An aspartate in a loop of the target, tRNA-acetylating toxin 2 from Salmonella enteritidis, marks this site: the starting nanobody surrounds it with hydrogen bonds.

Target sequence: MISTPEPLHAGHILTPFCCGVDSIDNWLKQRAMKNQTTGASRTFVCCGSDSNVLAYYSLASSAVTTNTSPGRFRRNMPDPIPVVVLGRLAVDKSLHGQGVARALVRDAGLRVIQVAETIGIRGMLVHALSDEAREFYQRVGFVPSPMDPMMLMVTLGDLVESV

Starting binder: EVQLVESGGGVVQPGGSLRLSCAASGFTFDDYSDHWVRQAPGKGPEWVSSIYWRDGTILYADSVKGRFTISRDNSKNTLYLQMNSLRPEDTALYYCARTEYTYDDDDPFRRYTFYSSQGTLVTVSS

The two are predicted to dock like this:
Amino acid sequence: MISTPEPLHAGHILTPFCCGVDSIDNWLKQRAMKNQTTGASRTFVCCGSDSNVLAYYSLASSAVTTNTSPGRFRRNMPDPIPVVVLGRLAVDKSLHGQGVARALVRDAGLRVIQVAETIGIRGMLVHALSDEAREFYQRVGFVPSPMDPMMLMVTLGDLVESV
Amino acid sequence: EVQLVESGGGVVQPGGSLRLSCAASGFTFDDYSDHWVRQAPGKGPEWVSSIYWRDGTILYADSVKGRFTISRDNSKNTLYLQMNSLRPEDTALYYCARTEYTYDDDDPFRRYTFYSSQGTLVTVSS
């Protein structure tokens, strides 16, 4: 049993986290709290009953141009298009195969919908680091850029429909 | 100054072959990906193929897999697309694109910049 995602704070226990990719594990353990404090990004975590982090994702704001974006992003959009980047998403090996990653994407989408009511965000972007990750994001509703298939996007409208 | 300049387009009969080239200059990073994209008359852009420098991954759209080959000559800074068994449906403006990646150690997000060429026309008709 794991908690719903909550903002990272100093009481969370990070040392045992292992998703199977060293760079992703190390970023959580070494950098995420500093970035949380400075506001460079916002990290959200799921914990077990012992405050051990078992899953996380991180968000930051960014912008993309219309010519690198899927067709749905081109209609009635500013240039550059303001988006939220899903920069990191990881699940501890103990929870693999249980739909946790999909649940994290859903939670992130709900947060983007809430922010978009205030500051004009038009969607989410993720940069896949592997073909397997690209396939996962496509299955959960992201659409590859026509310029770079490892850059995937979902509009605010599509997010609203999926929840 | 950063440039992508493509060449090699033309008119060819169905079943024929063409080789497109894209010369890159002015780039200073070594973490990038190169792409071929096409746009048929009256349609939006369609991704064709990519090659990723970091791990050598090569991807193809299903519509061209087995007929097109992407490659790169690092000594010439040139990207290639070998197009065999061409069909009328392959008629399009073809252009190359590059994604450059810049890392920030304190930021979980890659910074990246997109570049594209002007395009070269490929016409497949009898």

That aspartate is target Asp148, with numbering sequential along each chain rather than by an antibody scheme. Residues belong to the binder unless marked as the target's. All structures and binding effects here are computed, not measured.

## Round 1

Problem: True or false: His35 to Tyr with Phe109 to Tyr would cost some binding.

Solution: True, predicted binding is lost. His35 originally lies against target Met147 and Asp148, and Phe109 against a patch including target Ala60 and Val85. The variant cannot be placed reliably, so the cause stays unclear.

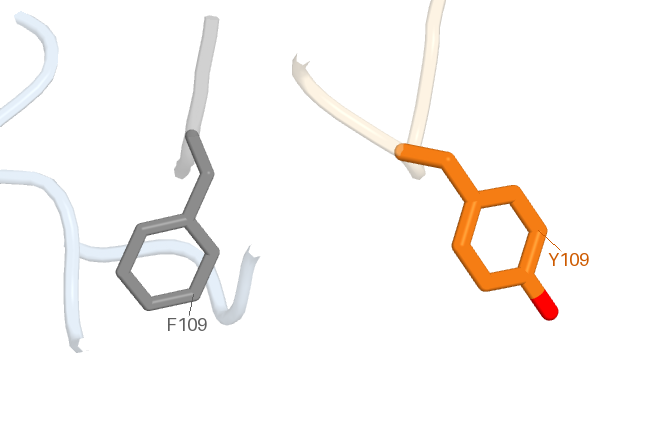
Phe109 to Tyr, old binder overlaid on the new pose, with the old side chain gray, the new orange, and no target residue (otherwise blue) near enough to draw. Each close-up shows one of several predicted models, with close polar atoms joined by dashes; some don't hold up in repeat predictions, and the text doesn't count them.

## Round 2

Problem: Is the Phe109 to His variant a stronger or weaker binder than the starting design?

Solution: Neither; it is predicted to be about on par. The pose shifts, and histidine leaves the old patch to graze target Ser61. New contacts with target Ser69 and Pro70 may compensate.

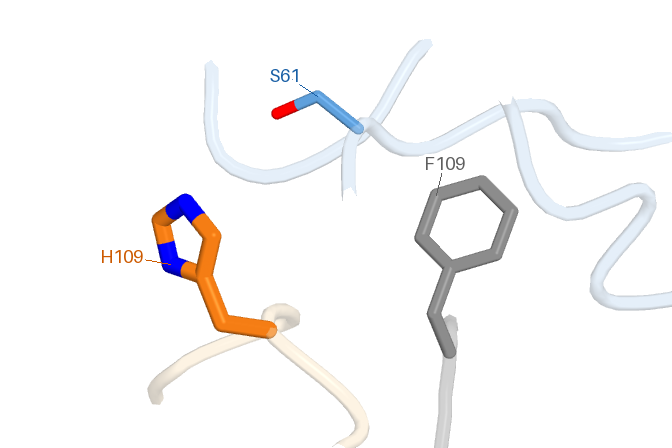
Phe109 to His near target Ser61, old binder overlaid on the new pose.

## Round 3

Problem: How does Asp107 to Tyr look for binding?

Solution: Unremarkable, with computed binding about unchanged. Aspartate only brushes target Trp27 and Arg88. Tyrosine reaches target Ala40 in a shifted pose, but Tyr101 loses its hydrogen bond to target Asp148, perhaps cancelling any gain.

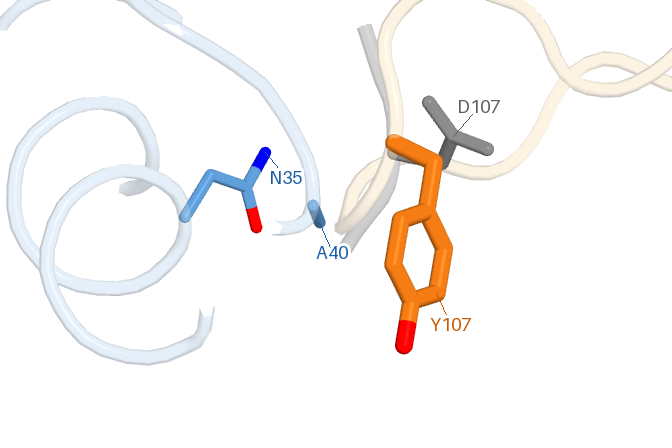
Asp107 to Tyr with target Asn35 and Ala40.

## Round 4

Problem: What would you expect Asp105 to Tyr with Tyr112 to Ile to do to binding?

Solution: Probably strengthen it slightly, by the prediction. Ile112 keeps the contacts with target Leu125 and Met151 and adds a backbone hydrogen bond to target Thr65, plausibly because beta-branched residues suit strand pairing. Position 105 loses its backbone bond to target Arg31 and finds no steady partner. Neither mutation is isolated, and both carry forward.

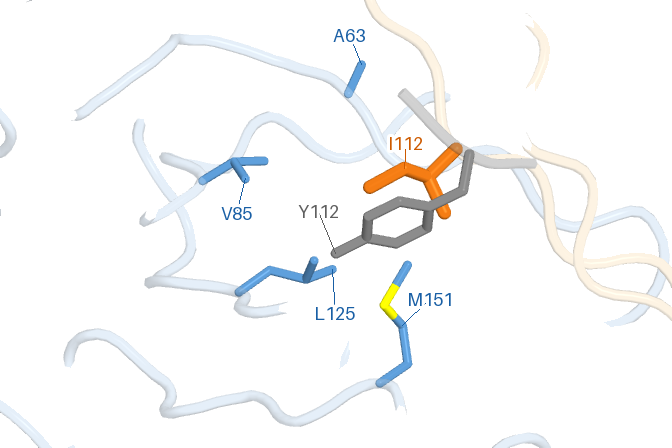
Tyr112 to Ile with target Ala63, Val85, Leu125 and Met151, old binder overlaid on the new pose.

## Round 5

Problem: True or false: Asp107 to Tyr would cost this updated design some binding.

Solution: False; predicted binding gains greatly, and the mutation is kept. Where aspartate has no stable contact, tyrosine rests against target Ala40, Ala60 and Ser61 and hydrogen bonds to that serine. Tyr105 now engages target Trp27 and Arg88. The same mutation is neutral in round 3, so its benefit apparently depends on one or both round 4 changes.

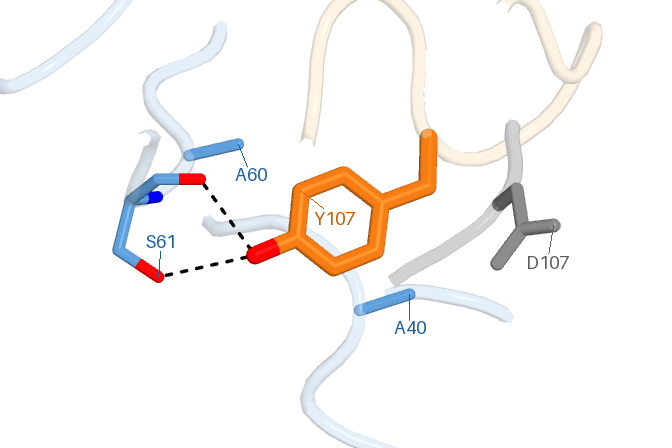
Asp107 to Tyr with target Ala40, Ala60 and Ser61.

## Round 6

Problem: Is the Tyr105 to Leu variant stronger or weaker than the best design so far?

Solution: Weaker, as modelled. Leucine preserves the backbone bonds and still touches target Trp27 and Arg31, but cannot hydrogen bond to the backbone of target Ser23. Tyrosine's broad, hydroxyl-tipped ring probably fits these helical residues better.

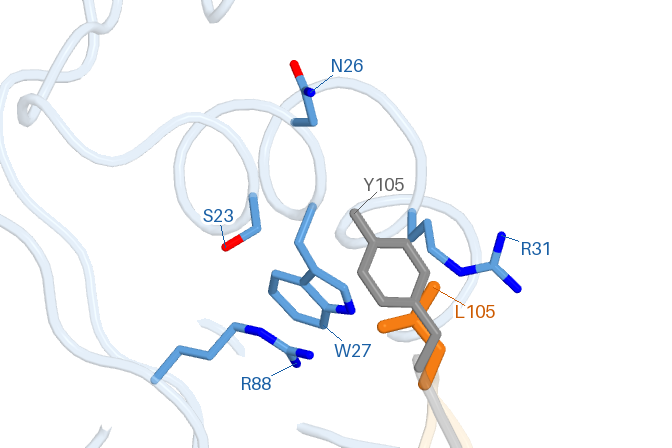
Tyr105 to Leu with target Ser23, Trp27 and Arg31.

## Round 7

Problem: How does His35 to Met look for binding?

Solution: Very poor; predicted binding deteriorates sharply. Histidine hydrogen bonds to target Asp148 and the backbone of target Met147, whereas methionine merely leans on the aspartate. Ser33 and Tyr52 also lose their bonds to it, suggesting that histidine organizes a polar network.

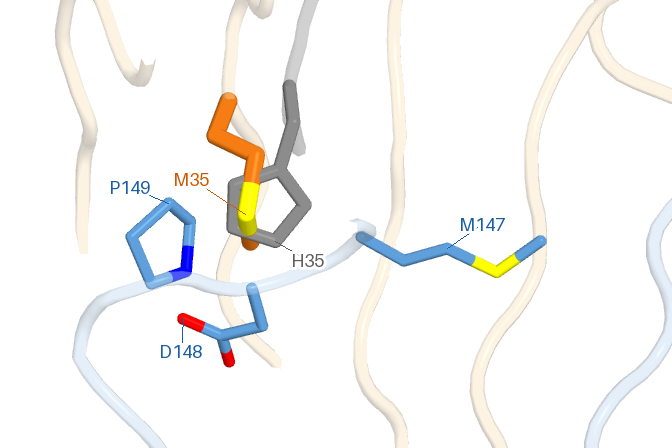
His35 to Met with target Met147, Asp148 and Pro149.

## Round 8

Problem: What, if anything, would you expect Ile112 to Val to do to binding?

Solution: A slight strengthening is predicted, and valine carries forward. It retains backbone pairing with target Ala63 and Thr65 and contact with target Leu125, but leaves target Val64 and Met151. The contacts do not clearly explain the gain.

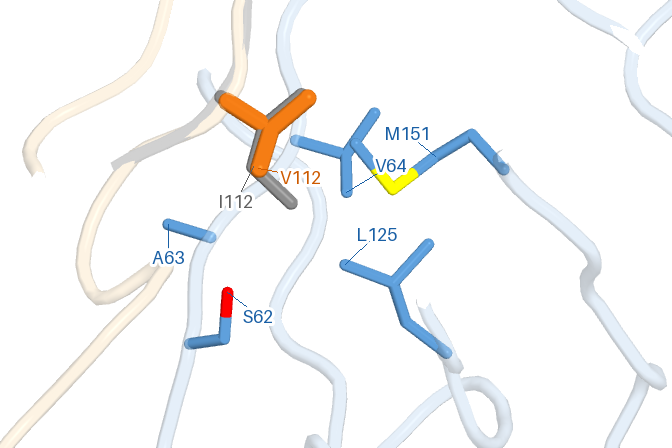
Ile112 to Val with target Ala63, Val64, Leu125 and Met151.

## Round 9

Problem: True or false: Tyr52 to Arg with Tyr105 to Asp would cost some binding.

Solution: True, computed binding falls. Despite its positive charge, Arg52 loses tyrosine's hold on target Asp148 and Met150. Asp105 gains a salt bridge to target Arg88 but gives up the ring's packing against target Trp27 and Arg31. Either loss could matter.

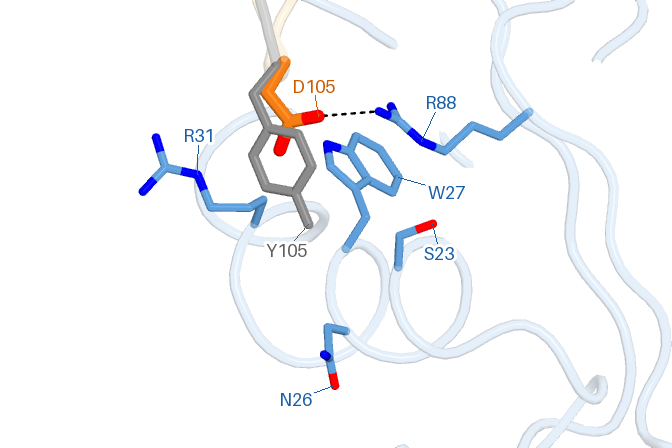
Tyr105 to Asp with target Trp27, Arg31 and Arg88.

## Round 10

Problem: Does Tyr52 to Arg with Phe109 to Glu make a stronger or weaker binder?

Solution: Far weaker, by prediction. Charges replace rings that meet target Asp148 and Met150 (Tyr52) and target His127 and Met151 (Phe109). No dependable pose emerges to show what the replacements do.

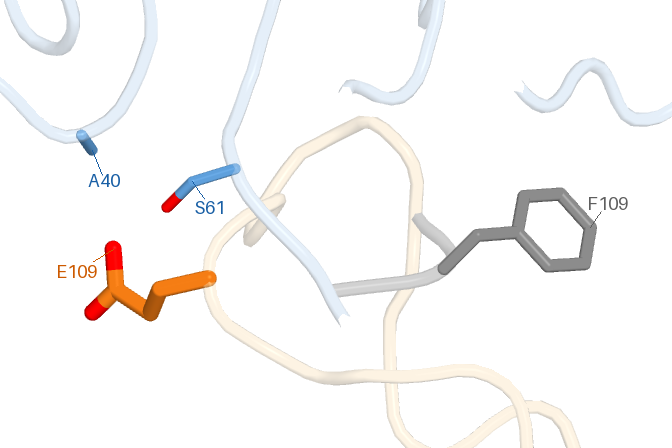
Phe109 to Glu with target Ala40 and Ser61, old binder overlaid on the new pose.

## Round 11

Problem: How does Tyr52 to Arg with Tyr107 to Lys look for binding?

Solution: Poor; modelled binding deteriorates. Lys107 still reaches target Ala40 but loses target Ala60 and Ser61. Arg52 again misses target Asp148, and Ser33 and His35 lose their bonds to it. Both regions may contribute.

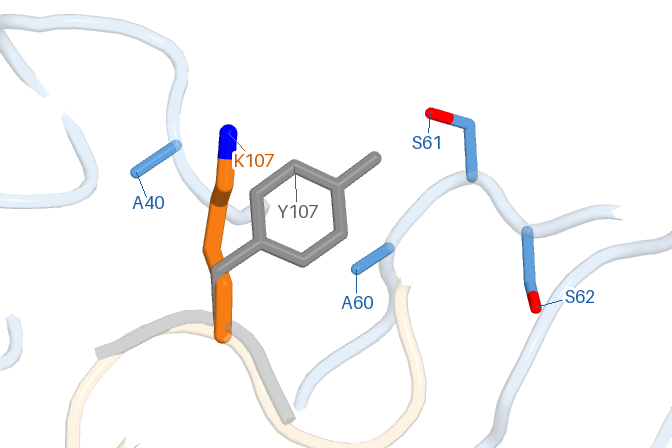
Tyr107 to Lys with target Ala40, Ala60 and Ser61.

## Round 12

Problem: What would you expect from Tyr105 to Leu with Phe114 to Tyr?

Solution: Probably much weaker binding, as computed. Phe114 nestles among target Val64, Met151 and Met153, where a hydroxyl could be costly to bury. Leu105 already does worse in round 6, however, and the new pose is too uncertain to divide the blame.

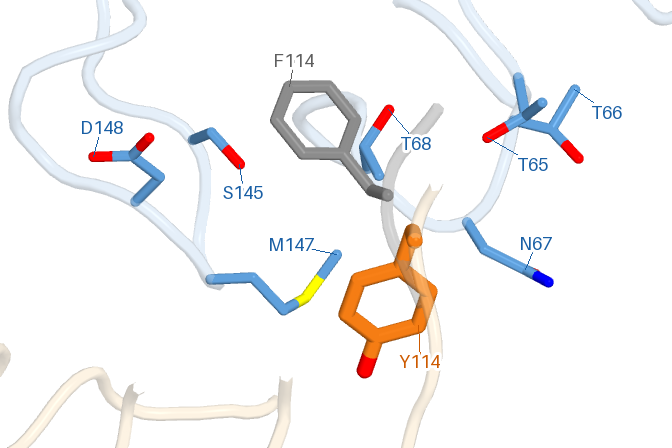
Phe114 to Tyr with target Thr65, Thr66, Asn67 and Ser145.

## Round 13

Problem: True or false: Tyr105 to Val with Tyr115 to Val would cost some binding.

Solution: True, predicted binding is lost. Val105 keeps its backbone bonds but no longer lies against target Trp27. Tyr115 covers target Asn67 and Met77, while valine scarcely reaches the target. Both replacements may be too short.

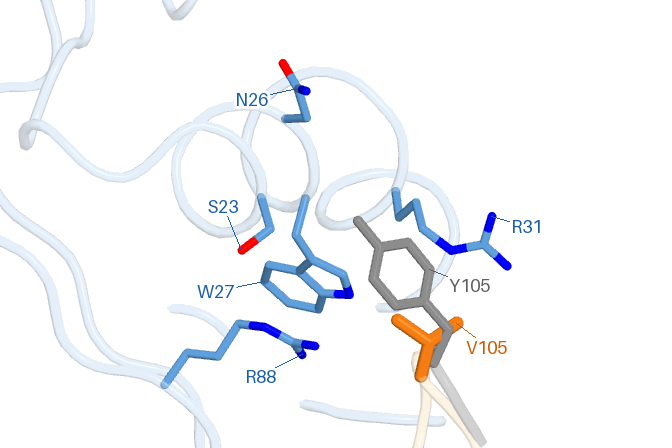
Tyr105 to Val with target Trp27, Arg31 and Arg88.

## Round 14

Problem: Does Ser33 to Lys with Ser50 to Val make a stronger or weaker binder?

Solution: Weaker, in the model. Lys33 turns serine's hydrogen bond with target Asp148 into a salt bridge, but His35 loses its bonds to that loop, perhaps through crowding. Position 50 has little contact either way, though an indirect effect remains possible.

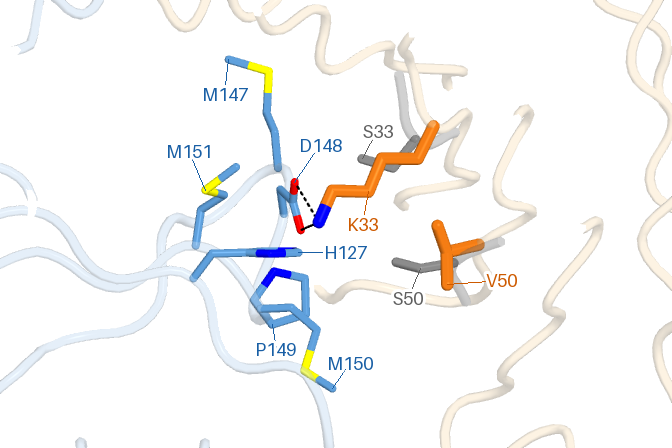
Ser33 to Lys and Ser50 to Val with target His127, Met147 and Asp148.

## Round 15

Problem: How does Tyr105 to Asp alone look for binding?

Solution: Very poor; computed binding drops steeply despite salt bridges to target Arg31 and Arg88. Ring packing against target Trp27 disappears, as do bonds from Ser33 and His35 to target Asp148. Charge pairing seems a poor substitute for the ring.

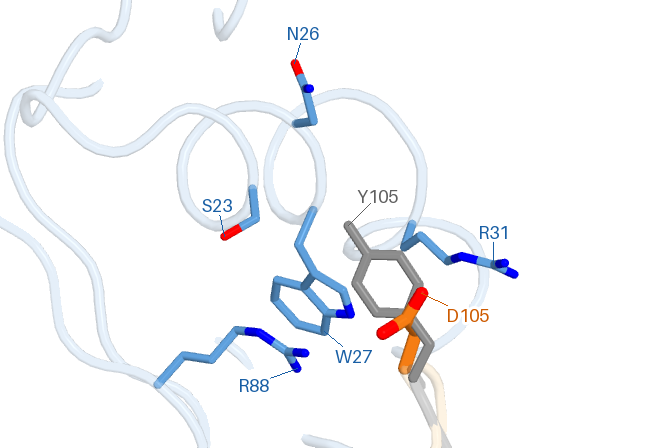
Tyr105 to Asp with target Ser23, Trp27, Arg31 and Arg88.

## Round 16

Problem: What would you expect Tyr105 to Asp with Tyr107 to Asp to do to binding?

Solution: Probably weaken it, the prediction says. Asp105 keeps only a backbone bond to target Trp27, and Asp107 leaves target Ala60 and Ser61. The contacts do not explain why this costs less than Asp105 alone.

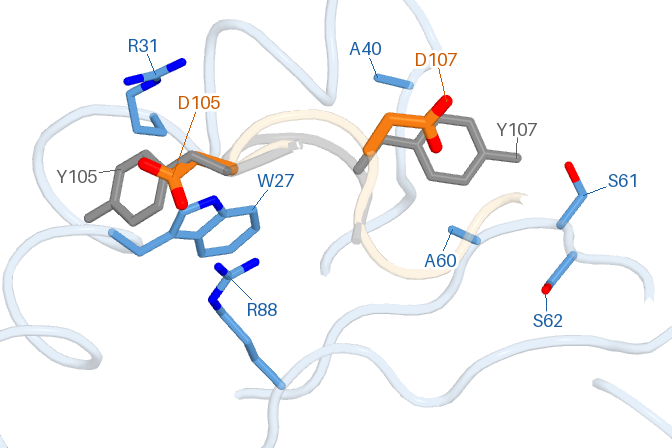
Tyr105 to Asp and Tyr107 to Asp with target Trp27, Ala40, Ala60 and Ser61.

## Round 17

Problem: True or false: Tyr107 to Phe with Pro108 to Phe would cost some binding.

Solution: True, and the predicted loss is large. Phe107 loses tyrosine's packing and its hydrogen bonds to target Ser61. Where proline makes little contact, Phe108 presses against target Trp27, Ser41 and Ala60. The missing hydroxyl, the added bulk or the loss of proline's rigidity could each unsettle the binder's loop.

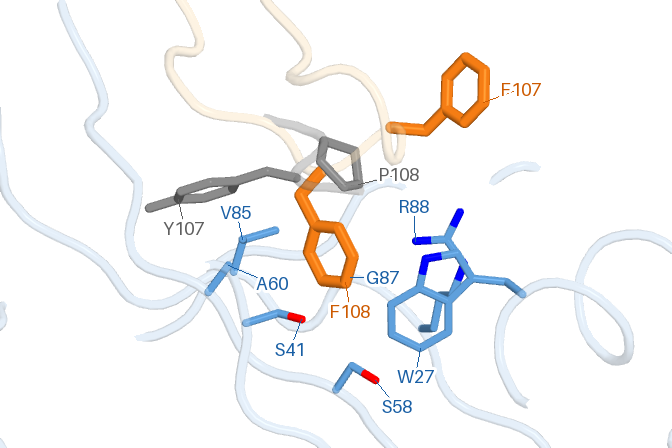
Tyr107 to Phe and Pro108 to Phe with target Trp27, Ser41, Ala60 and Arg88.

## Round 18

Problem: Is the Leu59 to Tyr variant stronger or weaker than the best design so far?

Solution: Neither; modelled binding is about on par, and leucine stays. Either side chain rests on target Met150. Tyr105 loses its side-chain hydrogen bonds here, suggesting that they alone do not account for its value.

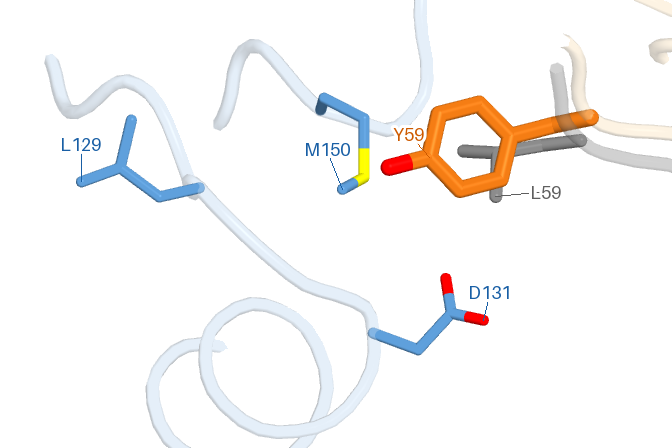
Leu59 to Tyr with target Leu129, Asp131 and Met150.

## Round 19

Problem: How does Phe109 to Glu look for binding?

Solution: Poor; predicted binding deteriorates. Glutamate keeps the contacts with target Ser62, His127 and Met151 and even hydrogen bonds to the histidine. The cost may be indirect, since His35 loses its bond to target Asp148 and Asp106 releases target Asn35.

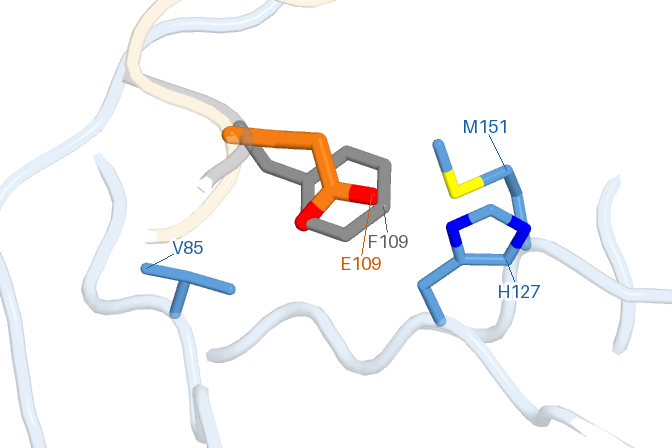
Phe109 to Glu with target Val85, His127 and Met151.

## What the target wants

The best design overall comes from round 8. It carries Asp105 to Tyr, Asp107 to Tyr and Tyr112 to Val, and is predicted to bind far better than the start, with a confidently modelled interface.

Final binder: EVQLVESGGGVVQPGGSLRLSCAASGFTFDDYSDHWVRQAPGKGPEWVSSIYWRDGTILYADSVKGRFTISRDNSKNTLYLQMNSLRPEDTALYYCARTEYTYDYDYPFRRVTFYSSQGTLVTVSS

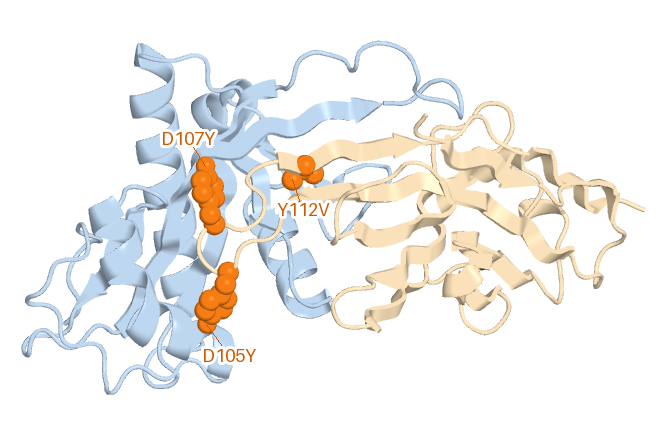
The final complex, target pale blue and binder pale orange, with side chains that differ from the start as orange spheres.

The predictions favor a hydrogen-bond network around target Asp148, supplied by His35 with Ser33, Tyr52 and Thr99. They favor tyrosine at 105, against target Trp27 and Arg31, and at 107, where the ring covers target Ala40 and Ala60 and the hydroxyl can bond to target Ser61. Further along, the binder's backbone pairs with the target strand from Ala63 to Asn67, with small, branched Val112 and nonpolar Phe109 and Phe114 covering the neighboring surface. Position 59 accepts leucine or tyrosine.

The predictions disfavor methionine at 35, aliphatic or acidic residues at 105, and glutamate at 109. Charges at 33, 52 and 107, phenylalanines at 107 and 108, tyrosine at 114 and valine at 115 also look risky, although those losses come from paired mutations. Here, a new salt bridge is not expected to repay lost aromatic packing or a disturbed network around target Asp148.